# Editing a nanobody against a bacterial response regulator

The target, a response regulator from Betaproteobacteria: MNLLFVEDDDDKAVRISEQIHKEFQTVTLVRSKSFDSALRNLVRNSKTIDGVILDMSMPNFDNSQEPPENFAGRDLLRQTKLRKIHKPTVVVTMLDLFGTPPAQLTLLELDQQLADEFAPSYLGIVYYSSAQESWKPALTDFIKKIQNYEDTDR

The starting nanobody: DVQLVESGGGSVQAGGSLRLSCAASGKTFSSYVYGWFRQAPGKEREGVAAGNSDGRFTYYADSVKGRFTVSLDNAENTVYLQMNSLKPEDTALYYCAALLWIDLDEYKPSDINYWGQGTQVTVSS

Modelled complex:
């Protein structure tokens, strides 16, 4: 099973990758660090990518000195929907608040928005903290769902 | 942890062929991406080729496309690099690496990897 892993933070990427390699014998990770790289991989390699692990915040381009875009992950999901690239997707984020008042979203509100717009391919959201272990079983459960996901848009 | 041991290096004339082998030990051989890197004297280590265990993703540097082939033998926990039509510019110390992921846009040694000790390839004109 081949997963596109969209994550620009190297420390987070290492920890997530180590958990996946620990729990799964047959999962291969293809990493993108930007919106552009992720979209290009999904378009070019749609037949070989089985699912997506997605961060919400990422830069538009690799090696950019600009700050990450706050909702780049949501924008990626919109672009894949427009292109009919329906891959099972789990979001893994270090944030529990998104945007700024008065338009700020909680983790639960973002999860509901993504589910409303992108089901059935959007599977859910995992809160990641380097100080906690609860993301490990949560991520493992979502990857098992990706393993059992049937792609009907072949 | 993965332990990696390269073999198959040597000297060959330009136009010749060599096959490098990388014996991997440790848990979960099939879950890593395996890659080959090389370092020529006075240059930085560069990515050469990479592949995953199911063969669905491969990467080749432009300088080796059509000449080099990466392959994995899951039964033998071994990674191969078949090098054909060798050129003097291919002279380098070749390293096997186990990668937590493949990054097609930034295939660099600074990514987190488990490394072998390297095997020398020398191509004379």
């Amino acid at each position: 099973m081949n997963l596109l892993f969209v994550e620009d933070d190297d420390d987070k990427a290492v920890r997530i990758s180590e958990q996946i390699h620990k729990e799964f014998q047959t999962v291969t990770l293809v990493r993108s660090k930007s919106f552009d790289s992720a979209l290009r991989n999904l378009v070019r390699n749609s037949k070989t990518i089985d699912g997506v692990i997605l961060d919400m915040s990422m830069p538009n381009f690799d090696n950019s000195q600009e700050p990450p875009e706050n909702f780049a992950g949501r924008d990626l999901l919109r672009q894949t929907k427009l292109r009919k690239i329906h891959k099972p997707t789990v979001v893994v984020t270090m944030l529990d608040l998104f945007g700024t008042p008065p338009a700020q979203l909680t983790l639960l509100e973002l999860d509901q928005q993504l589910a409303d717009e992108f089901a059935p391919s959007y599977l859910g959201i995992v809160y990641y903290s380097s100080a906690q272990e609860s993301w490990k079983p949560a991520l493992t459960d979502f990857i098992k769902k990706i393993q059992n996901y049937e792609d009907t848009d072949r | 942890d993965v332990q990696l041991v390269e073999s198959g290096g040597g000297s060959v004339q330009a136009g010749g062929s060599l096959r490098l082998s990388c014996a991997a030990s440790g848990k979960t051989f099939s879950s890593y991406v395996y890659g080959w890197f090389r370092q020529a004297p006075g240059k930085e280590r560069e990515g050469v080729a990479a592949g995953n265990s199911d063969g669905r993703f491969t990467y080749y540097a432009d300088s080796v496309k059509g000449r080099f082939t990466v392959s994995l033998d899951n039964a033998e926990n071994t990674v191969y690099l078949q090098m054909n039509s060798l050129k003097p510019e291919d002279t380098a110390l070749y390293y096997c690496a186990a990668l937590l992921w493949i990054d097609l846009d930034e295939y660099k040694p600074s990514d987190i990897n488990y490394w072998g000790q390297g095997t020398q390839v020398t191509v004379s004109s």

Every structure and binding outcome here is a prediction, with no experimental measurement behind it. Residues are numbered sequentially along each chain, not by an antibody scheme.

The site spans strands of the target and the helices beside them. The binder's CDR1 loop meets target His21 and Gln25, while CDR2 lies against target Asn2, Thr28, Val30, Asn45 and Thr48. CDR3 covers target Ala13, Val14 and Ser17, pairs with the backbone of Leu29 and Arg31, and forms a salt bridge with Arg40. Each candidate is made from the working design, the best binder so far.

## Candidate 1

The p.Phe57Met/p.Ile102Thr substitutions reduce predicted affinity for the target.

Binder Phe57 rests against target Asn2, Val30, Asn45 and Thr48, and the flexible methionine trades Asn45 for Thr28. Binder Thr102 keeps isoleucine's backbone hydrogen bonds and its contact with target Val30, but brings a hydroxyl to that nonpolar spot. Either edit could be responsible, and both are dropped.

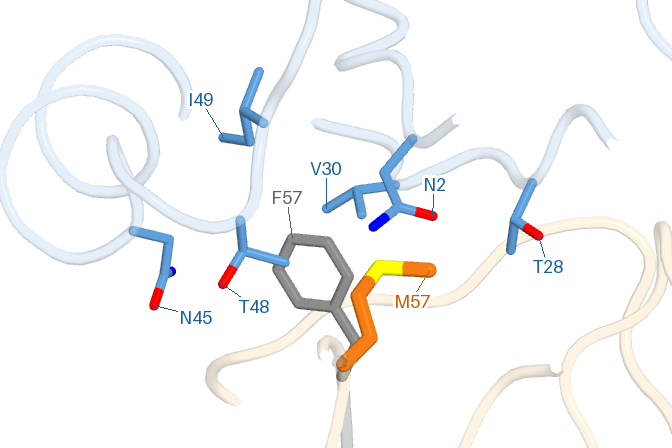
The p.Phe57Met edit near target Asn2, Thr28, Val30 and Asn45, with the old side chain gray, the new one orange and target residues blue. These views use one predicted model apiece and draw its polar contacts as dashes; only those that persist from model to model count as bonds in the text.

## Candidate 2

The p.Tyr107Phe/p.Asn113Gln variant is predicted to bind more tightly than the working design.

Binder position 107 makes no lasting target contact with or without its hydroxyl. Binder Gln113, one methylene longer than asparagine, just reaches target Glu18, while binder Ser31 loses a backbone hydrogen bond to target His21. These contacts do not explain the gain. Both edits are kept.

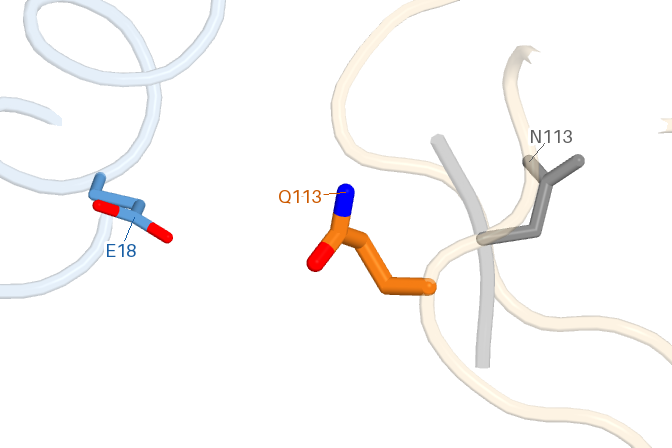
The p.Asn113Gln edit beside target Glu18.

## Candidate 3

Relative to the working design, p.Trp101Tyr/p.Leu104His makes the modelled interaction much weaker.

Binder Trp101 bridges a target helix (Ala13, Val14, Ser17) and strand (Leu29, Arg31). The smaller tyrosine adds a hydrogen bond to Arg31 but lets go of Val14 and Ser17. Histidine at binder position 104 meets target Asn41, where leucine met Val30. Lost hydrophobic coverage at either position is a plausible cause, and neither edit stays.

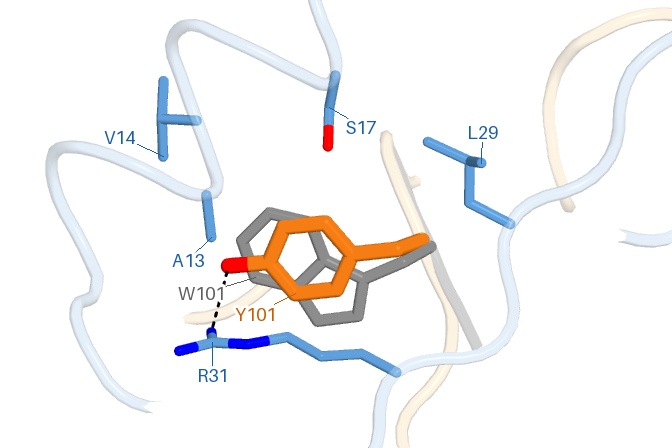
The p.Trp101Tyr edit among target Ala13, Val14, Ser17, Leu29 and Arg31.

## Candidate 4

The p.Ser31Ile/p.Tyr32Leu/p.Leu100Ser substitutions lower computed affinity.

Binder Ser31 hydrogen-bonds to the backbone of target Phe24 and Gln25, whereas isoleucine, lacking a hydroxyl, holds no contact. Binder residue 32 shifts from grazing target His21 to lying against Thr26. Binder Ser100 retains the backbone bond to target His21 but gives up leucine's packing along Val14, Ser17, Glu18 and His21. Both polar and nonpolar losses may contribute, and the edits are discarded.

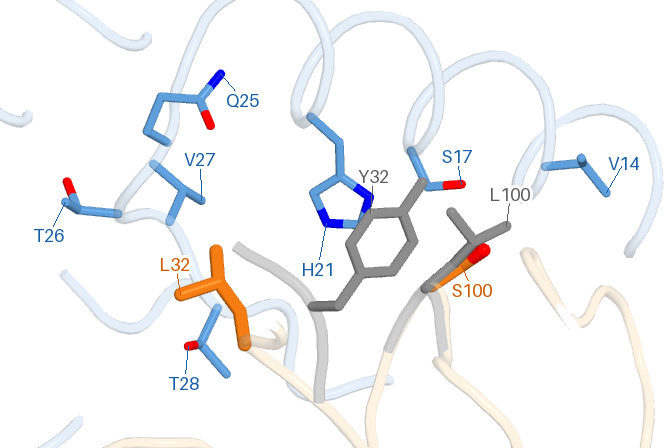
The p.Leu100Ser/p.Tyr32Leu edits near target Val14, Ser17, His21 and Thr26.

## Candidate 5

The p.Arg56Asp/p.Phe57Ser variant is expected to bind far less tightly than the working design.

Binder Arg56 leans on target Thr48, next to the patch under binder Phe57. Neither shorter replacement stays in touch with the target, and the salt bridge from binder Glu106 to target Lys33 disappears. The charge reversal cannot be separated here from removal of the ring. The working design stands.

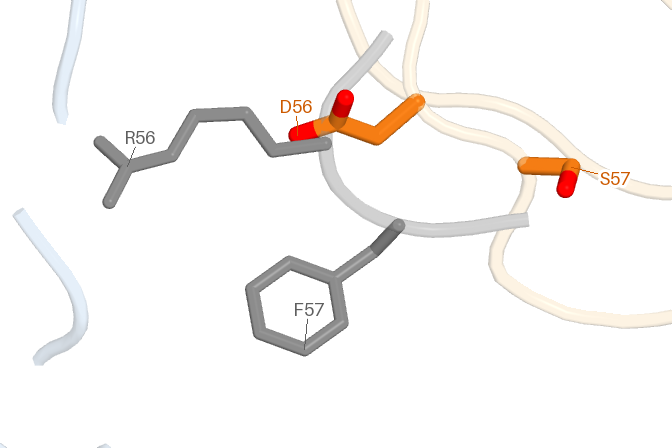
The p.Arg56Asp/p.Phe57Ser edits, with the old binder laid onto the new pose and no target residue close enough to draw.

## Candidate 6

Compared with the working design, p.Ser31Leu/p.Phe57Gln/p.Leu100Phe makes the predicted interaction much weaker.

The edits remove the hydroxyl that bonds to target Phe24 and Gln25, replace the ring over target Val30 with an amide, and enlarge the side chain against the target helix. The variant cannot be placed reliably, so its contacts offer no explanation. It is set aside.

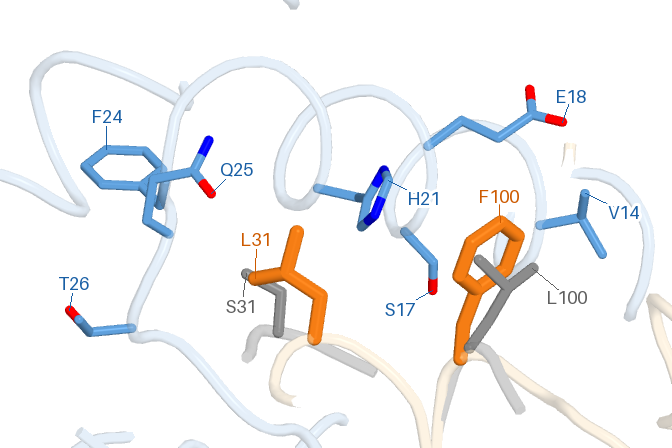
The p.Leu100Phe/p.Ser31Leu edits with target Val14, Ser17, His21 and Gln25.

## Candidate 7

The p.Phe57Ile/p.Ile102Gln/p.Leu104Ser substitutions sharply reduce predicted affinity.

All three original binder residues touch target Val30, and two now become polar. That may undermine a hydrophobic cluster, although the modelled complex is too uncertain to show it. None is retained.

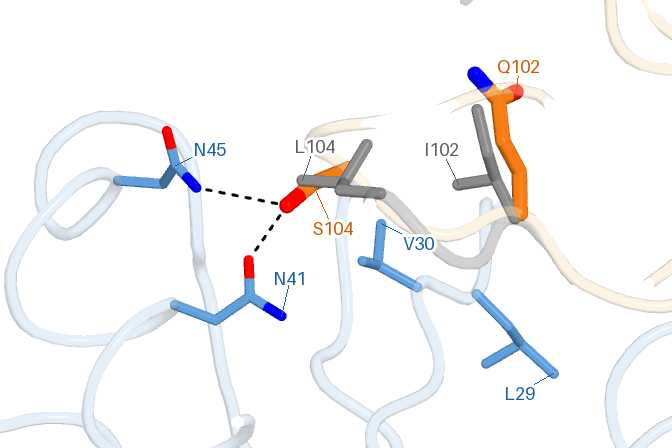
The p.Ile102Gln/p.Leu104Ser edits with target Leu29, Val30, Asn41 and Asn45.

## Candidate 8

The p.Ser30Thr/p.Tyr34Arg variant forms a tighter predicted complex than the working design.

Binder Ser30 hydrogen-bonds to the backbone of target Gln25, which threonine only brushes. Binder position 34 has no persistent contact before or after, and binder Glu106 loses its salt bridge to target Lys33. The benefit is not evident from these contacts. Both edits carry forward.

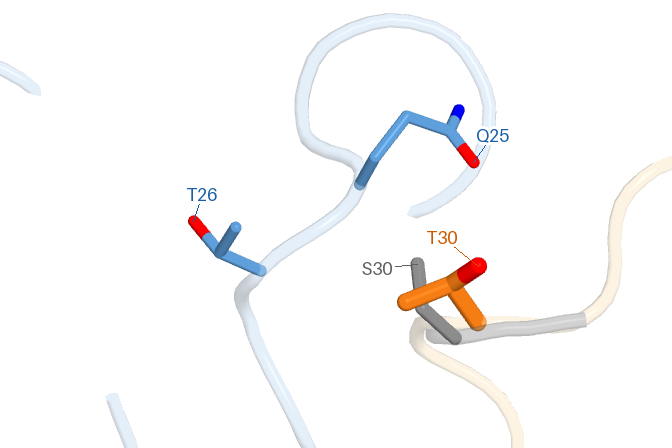
The p.Ser30Thr edit beside target Gln25 and Thr26.

## Candidate 9

Relative to the working design, p.Tyr32Ser/p.Phe57Ile/p.Ile102Asn makes the computed interaction far weaker.

Binder residue 32 leaves target His21 and hydrogen-bonds to Val27 and Thr28, while binder Ser31 loses its bonds to target His21 and Gln25. Binder Ile57 reaches only target Thr48, and binder Asn102 keeps the backbone pairing without touching target Val30. The new hydrogen bonds apparently fail to offset the disruption, and the edits are dropped.

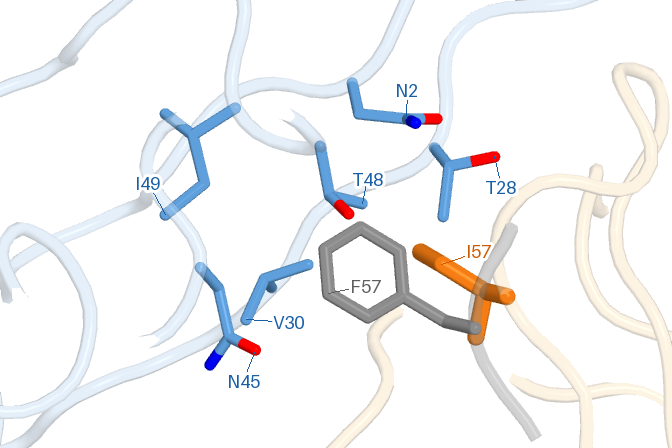
The p.Phe57Ile edit near target Asn2, Val30, Asn45 and Thr48.

## Candidate 10

The p.Ser31Phe/p.Tyr32Phe substitutions greatly reduce modelled affinity.

Binder Phe32 lies against target His21 as tyrosine does. Binder Phe31, however, loses serine's hydrogen bonds to target His21 and Gln25. This points toward position 31, though the pair does not isolate it. Neither edit is kept.

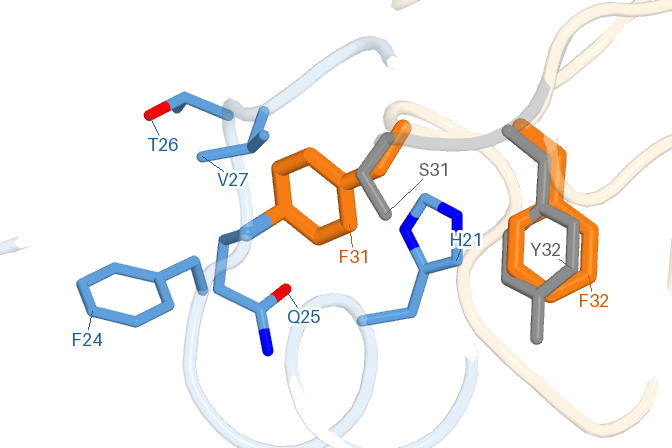
The p.Ser31Phe/p.Tyr32Phe edits near target His21, Phe24 and Gln25.

## Candidate 11

The p.Ile102Leu variant is predicted to bind more tightly than the working design.

Leucine preserves the backbone bonds to target Leu29 and Arg31 but no longer presses on Val30, so that contact is dispensable here. Binder Glu106 regains its salt bridge to target Lys33, and binder Asn52 loses its packing against target Thr28. Moving the side chain's branch away from the backbone may let CDR3 settle more comfortably. The edit is adopted.

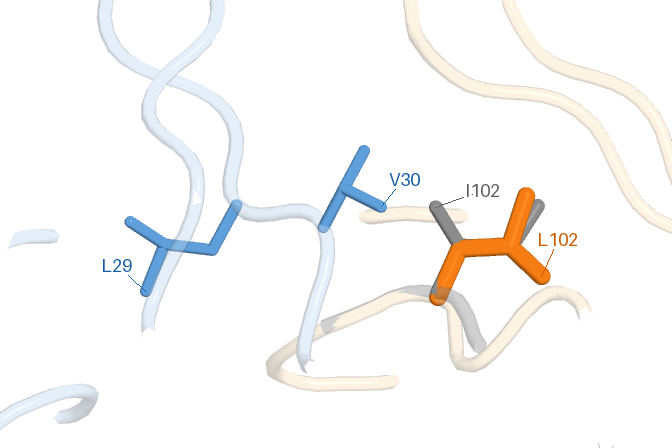
The p.Ile102Leu edit beside target Leu29 and Val30.

## Candidate 12

Against the working design, p.Tyr32Leu/p.Phe57Trp makes the expected interaction much weaker.

Binder Leu32 still meets target His21, but binder Trp57 holds none of phenylalanine's contacts. Binder Asn52 and Asp54 lose their hydrogen bonds to target Asn2, and binder Ser31 its backbone bond to target Gln25. The bulky indole may displace CDR2, though leucine could share the blame. Both edits are discarded.

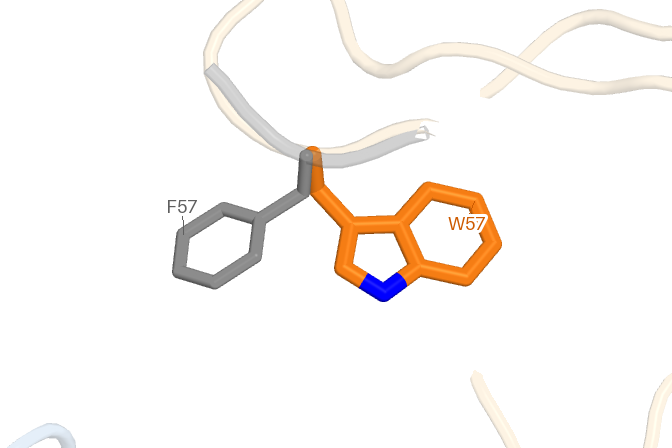
The p.Phe57Trp edit, with the old binder laid onto the new pose and no target residue near enough to show.

## Candidate 13

The p.Val33Ser/p.Phe57Ser/p.Lys108Pro substitutions enhance predicted affinity.

Binder Ser57 only skims target Asn2 and Val30, binder residue 33 still grazes target Leu29, and binder residue 108 remains without stable contact. Binder Asn52 exchanges its hydrogen bond to target Asn2 for one to the Leu29 backbone and settles against Thr28. Smaller side chains may allow this shift, and proline may stiffen CDR3, but no single edit can be credited. All three are kept, showing that the ring at 57 is not essential in this setting.

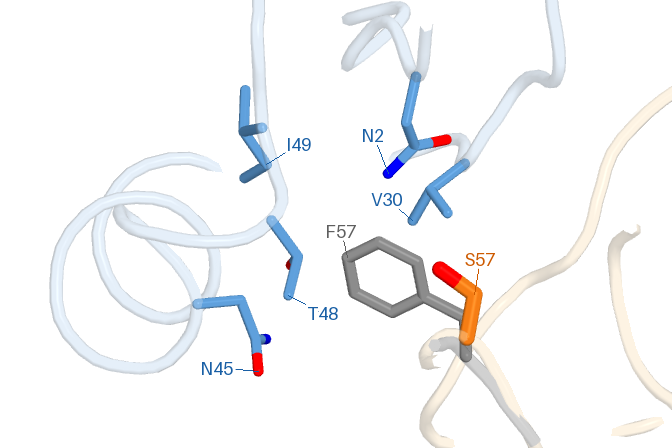
The p.Phe57Ser edit near target Asn2, Val30, Asn45 and Thr48.

## Candidate 14

The p.Ser31Arg variant is computed to bind far less tightly than the working design.

Binder Ser31 hydrogen-bonds to target His21 and nestles against Gln25. With arginine, no trustworthy arrangement of the complex emerges. This lone edit agrees with the earlier isoleucine, leucine and phenylalanine variants in suggesting that the spot needs a small polar residue. Serine stays.

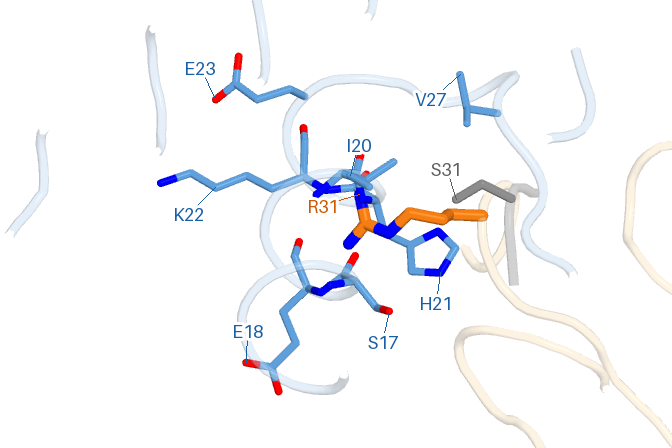
The p.Ser31Arg variant laid onto the earlier design's pose, near target Ser17, Glu18, His21 and Val27.

## Candidate 15

Relative to the working design, p.Arg56Tyr/p.Leu102Val makes the predicted interaction neither appreciably stronger nor weaker.

Binder Tyr56 takes over arginine's contact with target Thr48, suggesting that reach matters more there than positive charge. Binder Val102 maintains the backbone pairing and touches target Val30. The edits could each be tolerated or could offset one another, and neither is adopted.

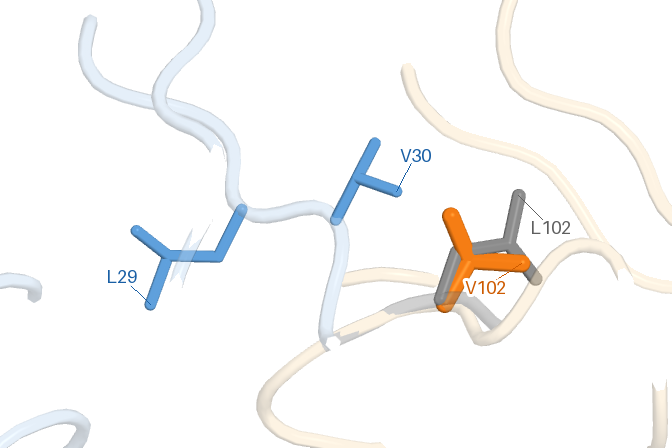
The p.Leu102Val edit beside target Leu29 and Val30.

## Candidate 16

The p.Ser33Thr substitution is roughly neutral for predicted affinity.

Both side chains make only glancing contact with target Leu29, so the extra methyl group seems to find little to do. The working design is unchanged.

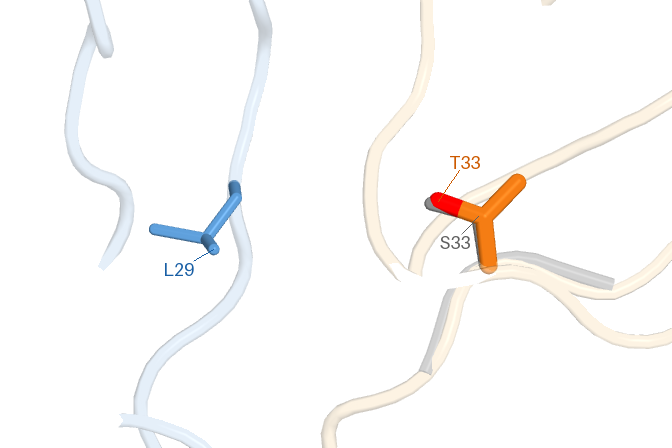
The p.Ser33Thr edit beside target Leu29.

## The resulting design

Candidate 13 is the best overall and is predicted to bind far better than the start, with a confidently modelled interface. It carries p.Ser30Thr/p.Val33Ser/p.Tyr34Arg/p.Phe57Ser/p.Ile102Leu/p.Tyr107Phe/p.Lys108Pro/p.Asn113Gln.

Its sequence: DVQLVESGGGSVQAGGSLRLSCAASGKTFTSYSRGWFRQAPGKEREGVAAGNSDGRSTYYADSVKGRFTVSLDNAENTVYLQMNSLKPEDTALYYCAALLWLDLDEFPPSDIQYWGQGTQVTVSS

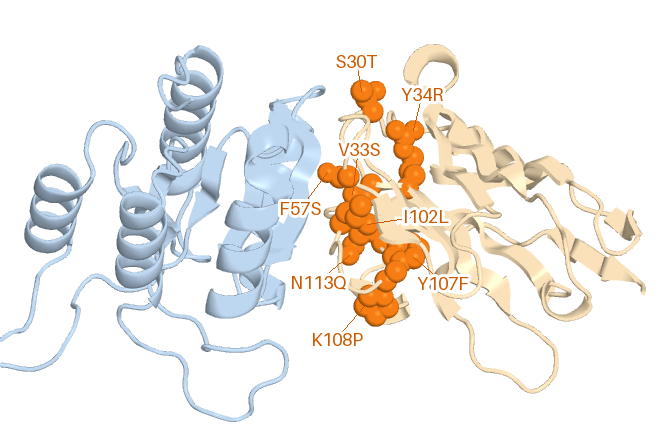
The whole final complex, with the target pale blue, the binder pale orange and side chains that differ from the start as orange spheres.

## What this target wants

The predictions favor a hydrophobic CDR3. Binder Leu100 lies along the target helix, binder Trp101 spans helix and strand, and binder Leu104 covers target Val30. Binder position 102 pairs with the backbone of target Leu29 and Arg31 and suits an aliphatic side chain, leucine more than isoleucine. Acidic binder Asp105 complements target Arg40.

In CDR1, they favor a small hydrogen-bonding Ser31, with Tyr32 beside it against target His21. In CDR2, polar Asn52 and Asp54 bond to target Leu29 and Asn2 respectively, and a long side chain at binder position 56 reaches target Thr48. Binder position 57 depends on context, since serine appears in both a gain and a large loss.

The clearest thing to avoid is bulk at binder position 31. Combined edits also argue, less directly, against polar residues at 100, 102 and 104, a smaller ring at 101, aspartate at 56 and tryptophan at 57. Several predicted gains involve residues with little or no target contact, so the margins of the interface are worth exploring while its core is preserved.